# An antibody Fv against a Chloroflexota DUF370 protein

The target, a DUF370 domain-containing protein from Chloroflexota: MDQLWLGYDGLTVRYADVAVILHYHPSLDARIIRAYGRVPTNVRTIVVTGEGVYLPSSWSIDHLRQRLRYWRGARA

The starting antibody Fv: VH: QVQLKQSGPGLVQPGGSLSITCTVSGFSLTDYSVHWVRQSPGKGLEWLGVIWSNGKTNYNTPFTSRLSINKDNSKSQVFFKMNSLQSNDTAIYYCARPSESGRGPLEYWGQGTLVTVSA VL: DIQMTQSPVILSVSPGERVSFSCRASQSIITVLHWYQQRTNGSPRLLIKYASTLVSGIPSRFSGSGSGTDFTLSINSVESEDIADYYCQQGDSPLSTFGAGTKLELK

This is the structural model for those sequences.
């Protein structure tokens, strides 16, 4: 239960590693390609890790924020 | 038009192996995942696993030791293999595609493959 | 793994009655919950996606509600063609799960 699914290719990230969540913008494509190898279809959100890796997500920013709030609340 | 067509029914002896080919059309396996689900009269629908667009897989926990899903993107084919079948593996096996690239509910289904395990 | 619990196992109703199907998740799945119908000898049919969105072509007597861990499928006036098994499925994890199903039958 420590992994956040990003909605592509079984791609997950540890909740503890999530630093910033951003709306997708085409200006981020080069960073997405560096991390993921391509810009996948229907990308909505970018999850930025503490190491500065830009991971794509098909979930809305609100969905990911709700998931993070649930995880943080479960740990409190 | 999205279609998933499955290879025909199988009769398997206990301890034997099952292989099903799901041939897809109307979409690319590089864009969508394909999931496998079975239906038993007494147990209902059971999710078995997925092959993602990049070729990685996830399997339902009880099946991790005996299930293998592979694909050939250029032939539009997904290959389902399960080993060590027992009588409680008798079911209709389906391949299915989600409504969205990467995720979503299973909107498109193959016709199903009846697999009977008997001595 | 996320466990999905459906209740009741069997619903017996008369035509025209309202019926509700319950589905509970072992952890929050927000609204990533899908409902399916399966008639005898038929392939599964998607009815409701993301808890409450009716799929195109599905009769309006079907509706879905809920969020978090508790979800409901309703048929506001049961017809004979609705006799089937009904399943919920969570899609919030790369390891998806179905509930065990609820059988709808006529009295």
């Amino acid at each position: 239960m420590d992994q956040l699914w990003l909605g592509y290719d079984g791609l997950t990230v540890r909740y503890a590693d999530v630093a910033v969540i951003l709306h997708y913008h085409p200006s981020l494509d080069a960073r997405i390609i560096r991390a993921y190898g391509r810009v996948p279809t229907n990308v909505r959100t970018i999850v930025v890790t503490g190491e500065g890796v830009y991971l794509p997500s098909s979930w809305s920013i609100d969905h990911l924020r709700q998931r993070l709030r649930y995880w943080r609340g479960a740990r409190a | 038009q999205v279609q998933l067509k499955q290879s025909g029914p199988g009769l398997v002896q206990p301890g034997g192996s099952l292989s099903i080919t799901c041939t897809v059309s109307g979409f690319s396996l590089t864009d969508y995942s394909v999931h496998w689900v079975r239906q038993s009269p007494g147990k209902g629908l059971e999710w078995l696993g997925v092959i993602w667009s990049n070729g990685k897989t996830n399997y339902n926990t009880p099946f991790t030791s005996r299930l293998s899903i592979n694909k050939d993107n250029s032939k539009s084919q997904v290959f389902f293999k399960m080993n060590s079948l027992q009588s409680n593996d008798t079911a209709i096996y389906y391949c299915a595609r989600p409504s969205e690239s990467g995720r979503g509910p299973l909107e498109y289904w193959g016709q199903g493959t009846l697999v009977t395990v008997s001595a | 793994d996320i466990q999905m619990t459906q209740s009741p196992v069997i619903l017996s109703v008369s035509p025209g009655e309202r019926v509700s199907f319950s589905c509970r998740a072992s952890q929050s799945i927000i609204t990533v919950l899908h409902w399916y119908q399966q008639r005898t000898n038929g392939s599964p049919r998607l009815l409701i996606k993301y808890a409450s969105t009716l799929v195109s072509g599905i009769p309006s007597r079907f509706s879905g509600s809920g969020s978090g861990t508790d979800f409901t499928l309703s048929i506001n006036s049961v017809e004979s063609e609705d006799i089937a098994d009904y399943y919920c499925q969570q899609g919030d994890s790369p390891l998806s799960t179905f509930g065990a199903g609820t059988k709808l039958e006529l009295k």

The target site combines strand residue Trp5, loop residues including Asp9, Thr41, Asn42 and Trp59, and a helix bearing His63, Gln66, Arg67 and Tyr70. The heavy chain covers mainly the loops, and the light chain the helix. All structures and binding changes here are computed, not measured. Numbering runs sequentially along each chain, and each step is compared with the running best.

## Around target Asp9, Trp5 and the helix

The model suggests that aspartate in place of heavy-chain Asn54 lowers affinity. Both side chains rest against target Asp9, but the mutation brings two negative charges together, and they probably repel.

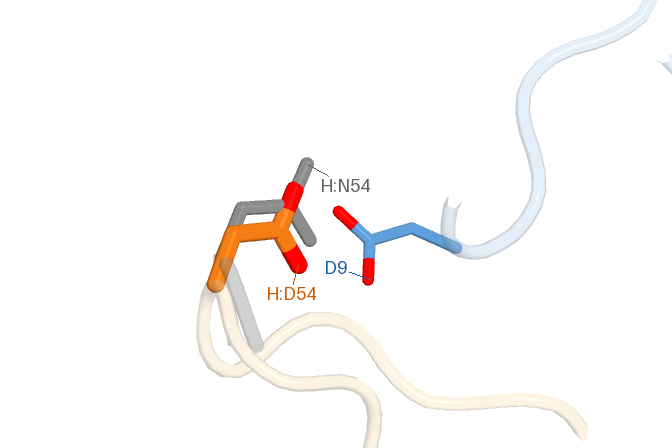
Aspartate replacing heavy-chain Asn54 near target Asp9, with the old side chain gray, the new one orange and the target blue. Dashes in these pictures mark polar contacts in a single prediction; the text follows the consensus of the predictions, so the two can differ.

With tyrosine in place of light-chain Ser28 and histidine in place of light-chain Val32, predicted recognition is poorer. The tyrosine keeps the backbone hydrogen bond to target Arg67 and the contact with Tyr70. The histidine reaches beyond target Trp59 to His63, which loses its hydrogen bond to light-chain Asp92. Crowding there is possible, but neither mutation is isolated.

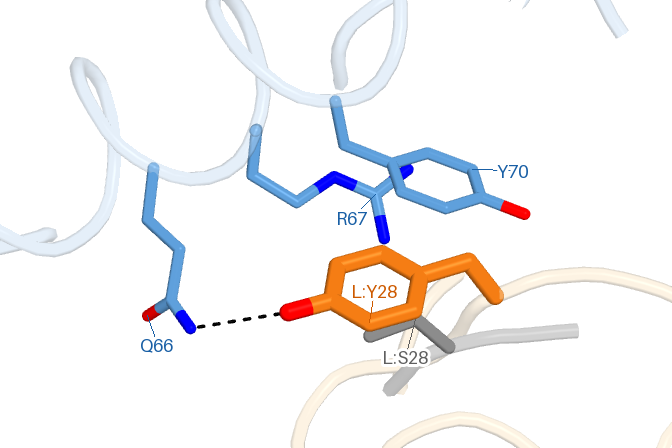
Tyrosine replacing light-chain Ser28, with target Gln66, Arg67 and Tyr70.

Leucine in place of light-chain Pro94 appears neutral in the prediction. It retains proline's contact with target Trp5 and adds Gly10, to no evident benefit.

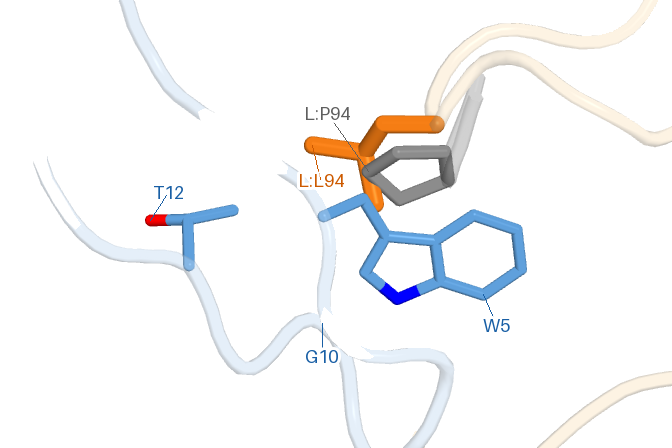
Leucine replacing light-chain Pro94, with target Trp5, Gly10 and Thr12.

For leucine in place of heavy-chain Trp52 and tyrosine in place of light-chain Asp92, the model gives severely impaired binding. It cannot place this variant reliably, so the new contacts are unknown. Gone are a broad ring lying against target Trp5, Asp9 and Gly10, and a carboxylate bonded to His63 and Arg67. Either mutation could be responsible.

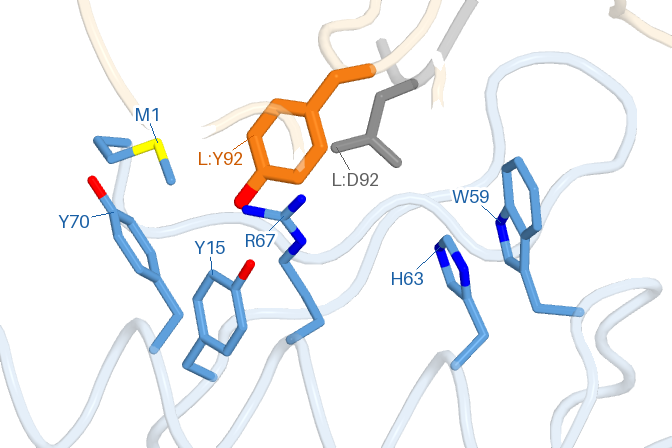
Tyrosine replacing light-chain Asp92, overlaid on the earlier pose, with target Trp59, His63, Arg67 and Tyr70.

Tyrosine in place of light-chain Ser28, now with valine in place of light-chain Pro94, leaves modelled affinity about where it was. The tyrosine preserves serine's contacts, and valine touches target Gly10 as well as Trp5. The bond from light-chain Asp92 to target His63 disappears again, so its loss alone seems not to explain the earlier decline with histidine.

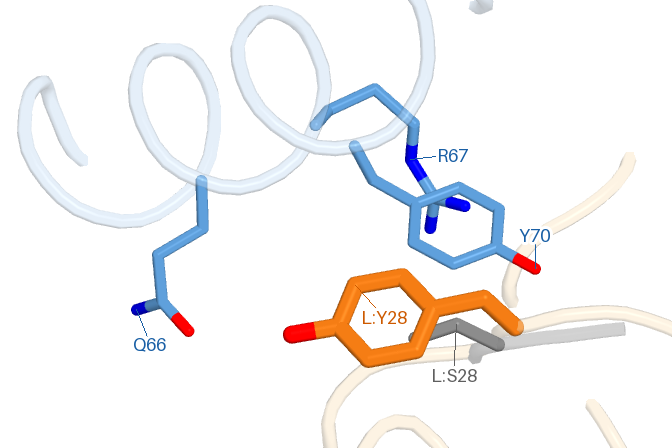
Tyrosine replacing light-chain Ser28, beside target Gln66, Arg67 and Tyr70.

With serine in place of light-chain Val32 and leucine in place of light-chain Asp92, computed recognition is poorer. Serine only grazes target Trp59, where valine packed. Leucine meets target Arg67 through packing and a backbone hydrogen bond, but gives up the salt bridge, and light-chain Ser28 loses its own bond to that arginine. Both swaps may suit their neighbours less well.

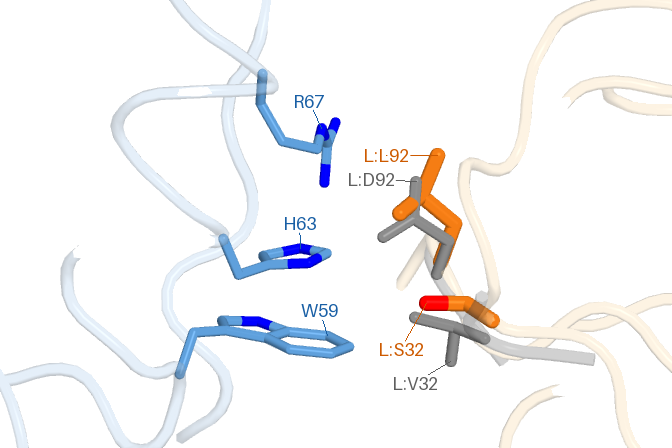
Leucine replacing light-chain Asp92 and serine replacing light-chain Val32, with target Trp59, His63 and Arg67.

## The patch at target Trp5 and Trp59

Glutamine in place of heavy-chain Arg103 appears to boost predicted binding, and this variant becomes the running best. Arginine hydrogen-bonded to target Ser58 but sat near the like charge of Arg44. Glutamine gives up Ser58, keeps target Trp5 and Trp59, and meets Gly7 with a backbone-to-backbone hydrogen bond. Heavy-chain Ser53 also gains a bond to target Arg38. Charge relief and a better-seated loop are plausible causes.

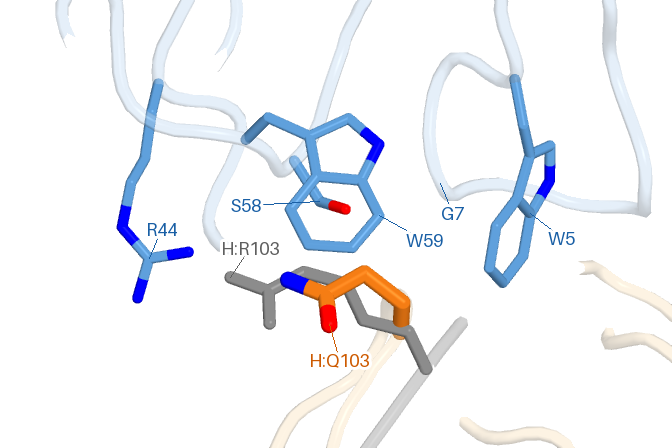
Glutamine replacing heavy-chain Arg103, with target Trp5, Gly7, Arg44, Ser58 and Trp59.

For threonine in place of light-chain Gly91 and aspartate in place of light-chain Pro94, the model returns greatly impaired binding. No trustworthy pose emerges. Glycine only brushed target Trp5 and Trp59, while proline lay against Trp5. A charge against that ring or a distorted loop might be responsible, but the effects cannot be separated.

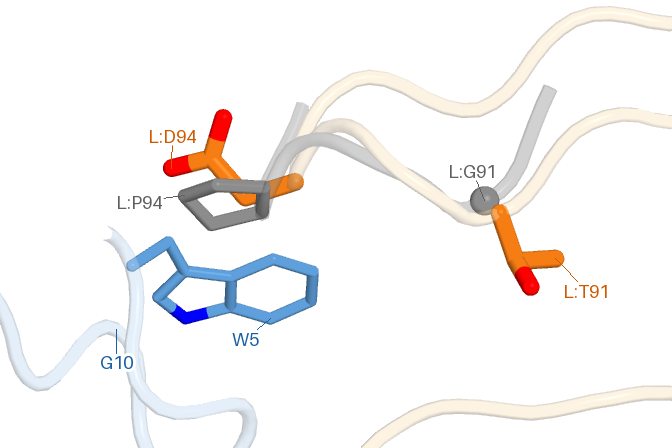
Threonine replacing light-chain Gly91 and aspartate replacing light-chain Pro94, with target Trp5 and Gly10.

## The helix face and the loop at target Thr41

The model suggests that asparagine in place of heavy-chain Asp31, with valine in place of light-chain Ser28, raises affinity. Both carry forward. Heavy-chain position 31 hardly touches target Thr41 either way. The serine had by now only glancing contacts, whereas valine packs against target Tyr70 and restores the backbone bond to Arg67. That nonpolar contact is the likelier contributor, though it is not tested alone.

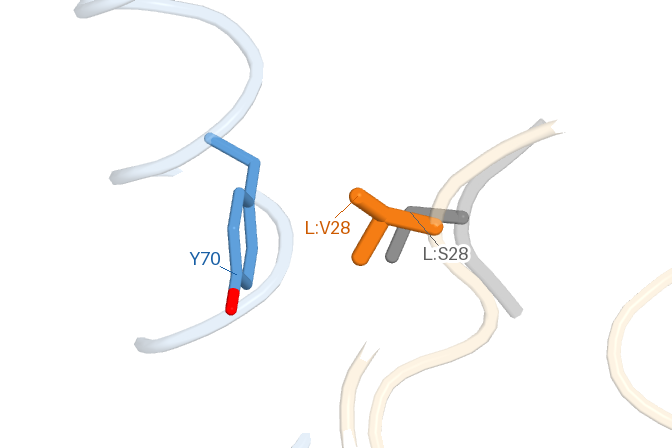
Valine replacing light-chain Ser28, with target Tyr70.

With serine in place of light-chain Val28 and aspartate in place of light-chain Ile30, predicted recognition is poorer. Serine makes no lasting contact. Isoleucine spanned target His63, Gln66, Arg67 and Tyr70, whereas aspartate reaches only His63. Its new hydrogen bond there seems a poor exchange for nonpolar cover along the helix.

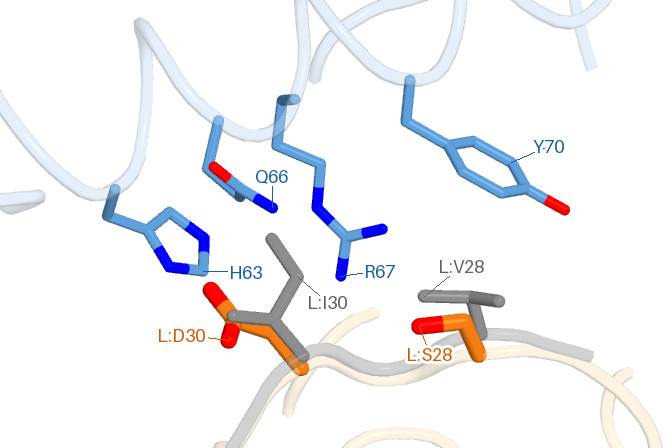
Aspartate replacing light-chain Ile30 and serine replacing light-chain Val28, with target His63, Gln66, Arg67 and Tyr70.

Threonine in place of heavy-chain Ser101, with glutamate in place of light-chain Gly91, appears neutral in the model. Threonine keeps a hydroxyl and the hydrogen bond to target Thr41. Glutamate lies against target Trp5, while heavy-chain Gln103 shifts its packing from target Gly7 to Ser58. Light-chain position 91 therefore seems able to hold a side chain.

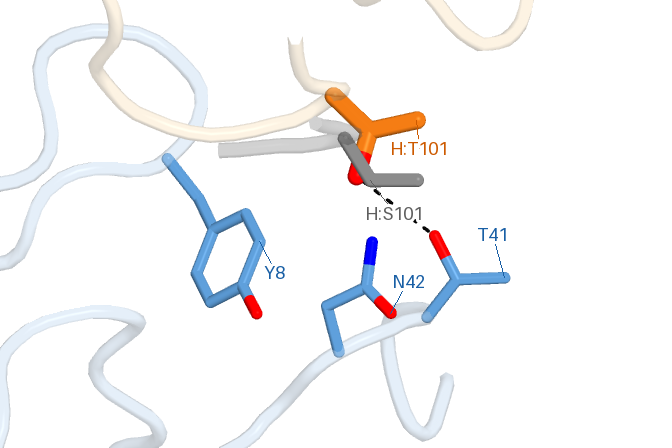
Threonine replacing heavy-chain Ser101, with target Tyr8, Thr41 and Asn42.

For aspartate in place of heavy-chain Gln103 and serine in place of light-chain Asp92, computed binding is impaired. The shorter, charged aspartate retains only target Trp5, losing Gly7 and Trp59. Serine reduces the salt bridge with target Arg67 to a hydrogen bond. Either loss could matter.

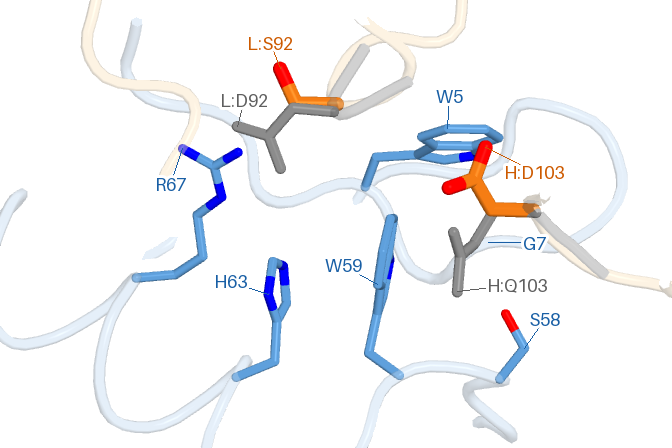
Aspartate replacing heavy-chain Gln103 and serine replacing light-chain Asp92, with target Trp5, Gly7, Trp59 and Arg67.

The model suggests that aspartate in place of heavy-chain Asn31, with glycine in place of heavy-chain Ser101, raises affinity. This pair enters the running best. The restored aspartate still only skims target Thr41. Glycine trades serine's hydrogen bond to Thr41 for a backbone bond to target Asn42, and heavy-chain Asn54 takes over from heavy-chain Ser53 in bonding to target Asp9. Glycine's flexibility may let the loop settle better, though the two mutations are not separated.

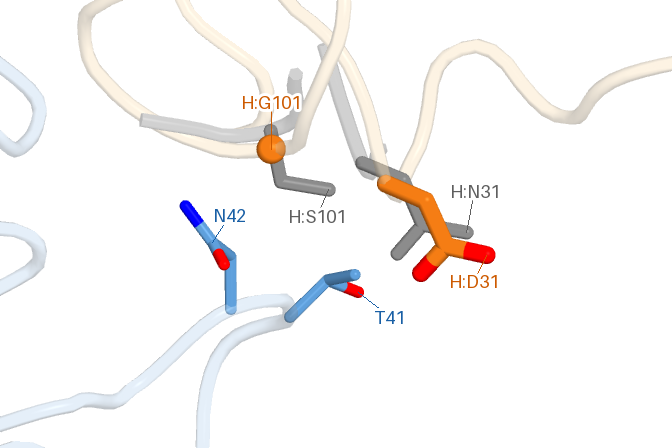
Glycine replacing heavy-chain Ser101 and aspartate replacing heavy-chain Asn31, with target Thr41 and Asn42.

With serine in place of light-chain Asp92 alone, predicted recognition is essentially intact. A hydrogen bond to target Arg67 apparently substitutes for the salt bridge. This points to aspartate at heavy-chain position 103 as the liability in the earlier pairing, although the background has since changed.

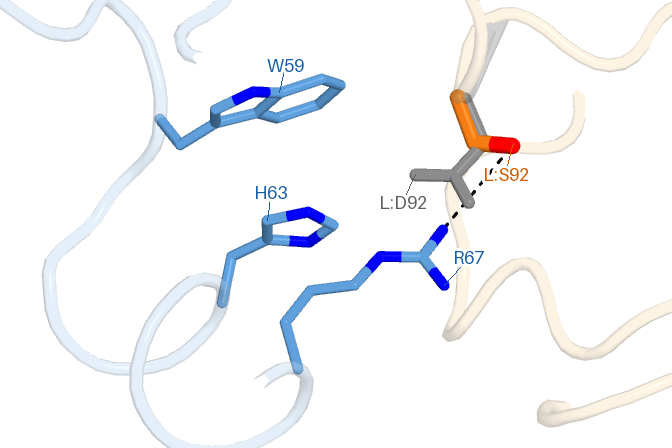
Serine replacing light-chain Asp92, with target Trp59, His63 and Arg67.

Histidine in place of heavy-chain Asp31, with leucine in place of heavy-chain Glu100, appears to compromise predicted binding. Histidine only brushes target Arg38 and Thr41, and leucine rests on Asn42 as glutamate did. Heavy-chain Gly101 loses its bond to Asn42, and target Asp9 switches back to heavy-chain Ser53. Removing two acids near target arginines may also cost some attraction.

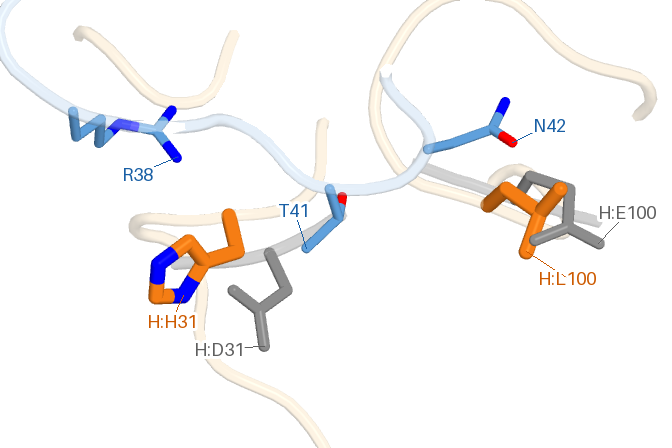
Histidine replacing heavy-chain Asp31 and leucine replacing heavy-chain Glu100, with target Arg38, Thr41 and Asn42.

## The tryptophan patch and the first light-chain loop

For threonine in place of heavy-chain Gln103 and leucine in place of light-chain Pro94, the model gives impaired binding. Threonine keeps glutamine's contacts, leucine adds target Gly10, and target Asp9 again bonds to heavy-chain Ser53 instead of heavy-chain Asn54. The leucine was neutral earlier, which casts suspicion on threonine, but the contacts offer no clear explanation.

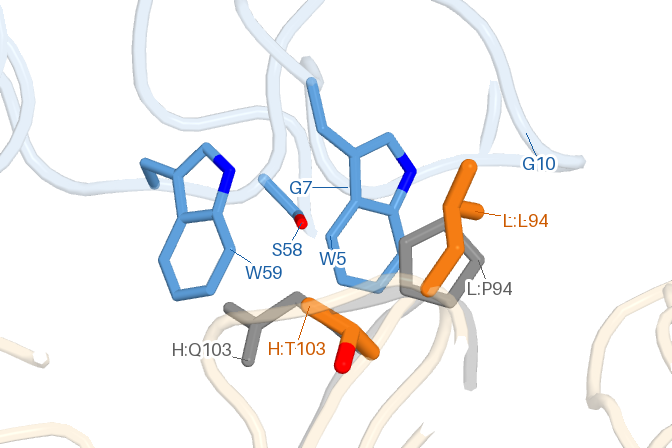
Threonine replacing heavy-chain Gln103 and leucine replacing light-chain Pro94, with target Trp5, Gly7, Gly10 and Trp59.

The model suggests that arginine in place of light-chain Ile29 lowers affinity. Isoleucine scarcely touched target Arg67, while arginine reaches Tyr70 and the pose shifts. Heavy-chain Glu100 gains a salt bridge to target Arg44, but contacts with Asn42 and the bond to Arg38 are lost. The isoleucine probably supports its own loop from within.

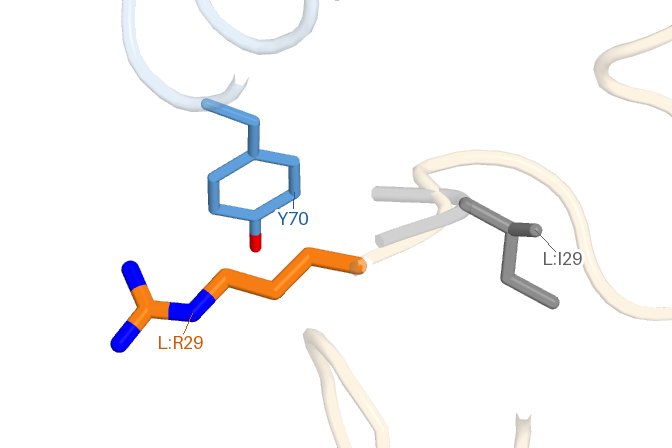
Arginine replacing light-chain Ile29, with the earlier binder overlaid on the new pose, beside target Tyr70.

With alanine in place of light-chain Val32, modelled recognition is about unchanged. Alanine still packs against target Trp59, and light-chain Asp92 regains a hydrogen bond to target His63. A methyl group seems sufficient here.

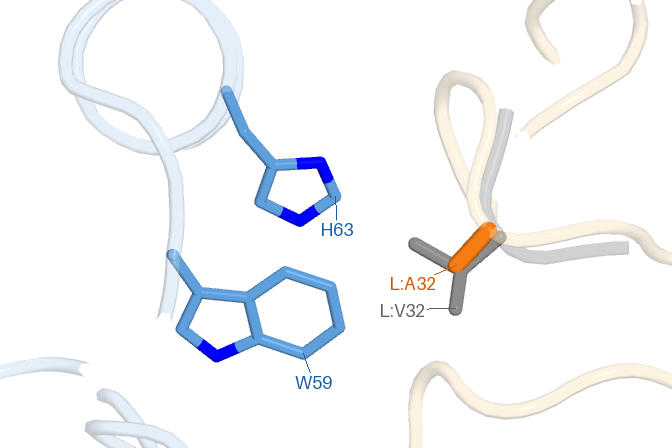
Alanine replacing light-chain Val32, with target Trp59 and His63.

## What the target favors

The best design has glycine in place of heavy-chain Ser101, glutamine in place of heavy-chain Arg103 and valine in place of light-chain Ser28. Its predicted binding is far better than the starting design's, with a confidently modelled interface.

Its sequence: VH: QVQLKQSGPGLVQPGGSLSITCTVSGFSLTDYSVHWVRQSPGKGLEWLGVIWSNGKTNYNTPFTSRLSINKDNSKSQVFFKMNSLQSNDTAIYYCARPSEGGQGPLEYWGQGTLVTVSA VL: DIQMTQSPVILSVSPGERVSFSCRASQVIITVLHWYQQRTNGSPRLLIKYASTLVSGIPSRFSGSGSGTDFTLSINSVESEDIADYYCQQGDSPLSTFGAGTKLELK

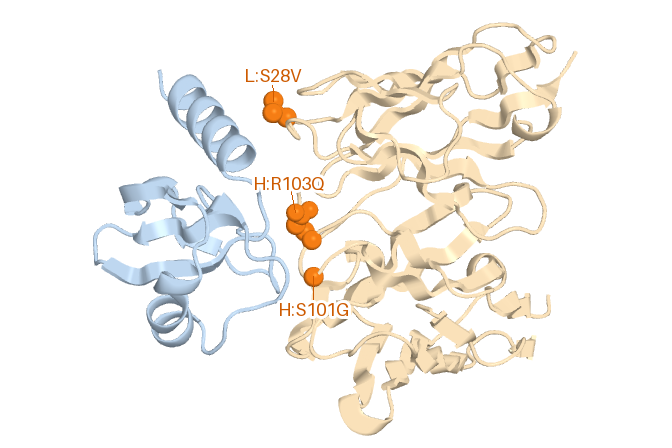
The final complex, with the target pale blue, the binder pale orange and side chains that differ from the start as orange spheres.

On the heavy chain, the predictions favor glutamine at 103 against target Trp5, Gly7 and Trp59, and a neutral amide at 54 beside target Asp9. Heavy-chain Gly101 and Glu100 meet target Asn42, heavy-chain Ser53 bonds to target Arg38, and heavy-chain Trp52 covers target Trp5 and Asp9. Of these, only positions 54 and 103 were changed alone.

On the light chain, they favor nonpolar Val28 and Ile30 along the target helix, a small nonpolar residue at 32 against target Trp59, and proline or an aliphatic residue at 94 against target Trp5. Light-chain position 92 accepts aspartate or serine as a partner for target Arg67.

The predictions argue against an acid beside target Asp9, arginine at heavy-chain 103 and arginine at light-chain 29. More tentatively, since these came in pairs, they disfavor aspartate or threonine at heavy-chain 103, aspartate at light-chain 30 or 94, and bulky hydrophobic residues at light-chain 92.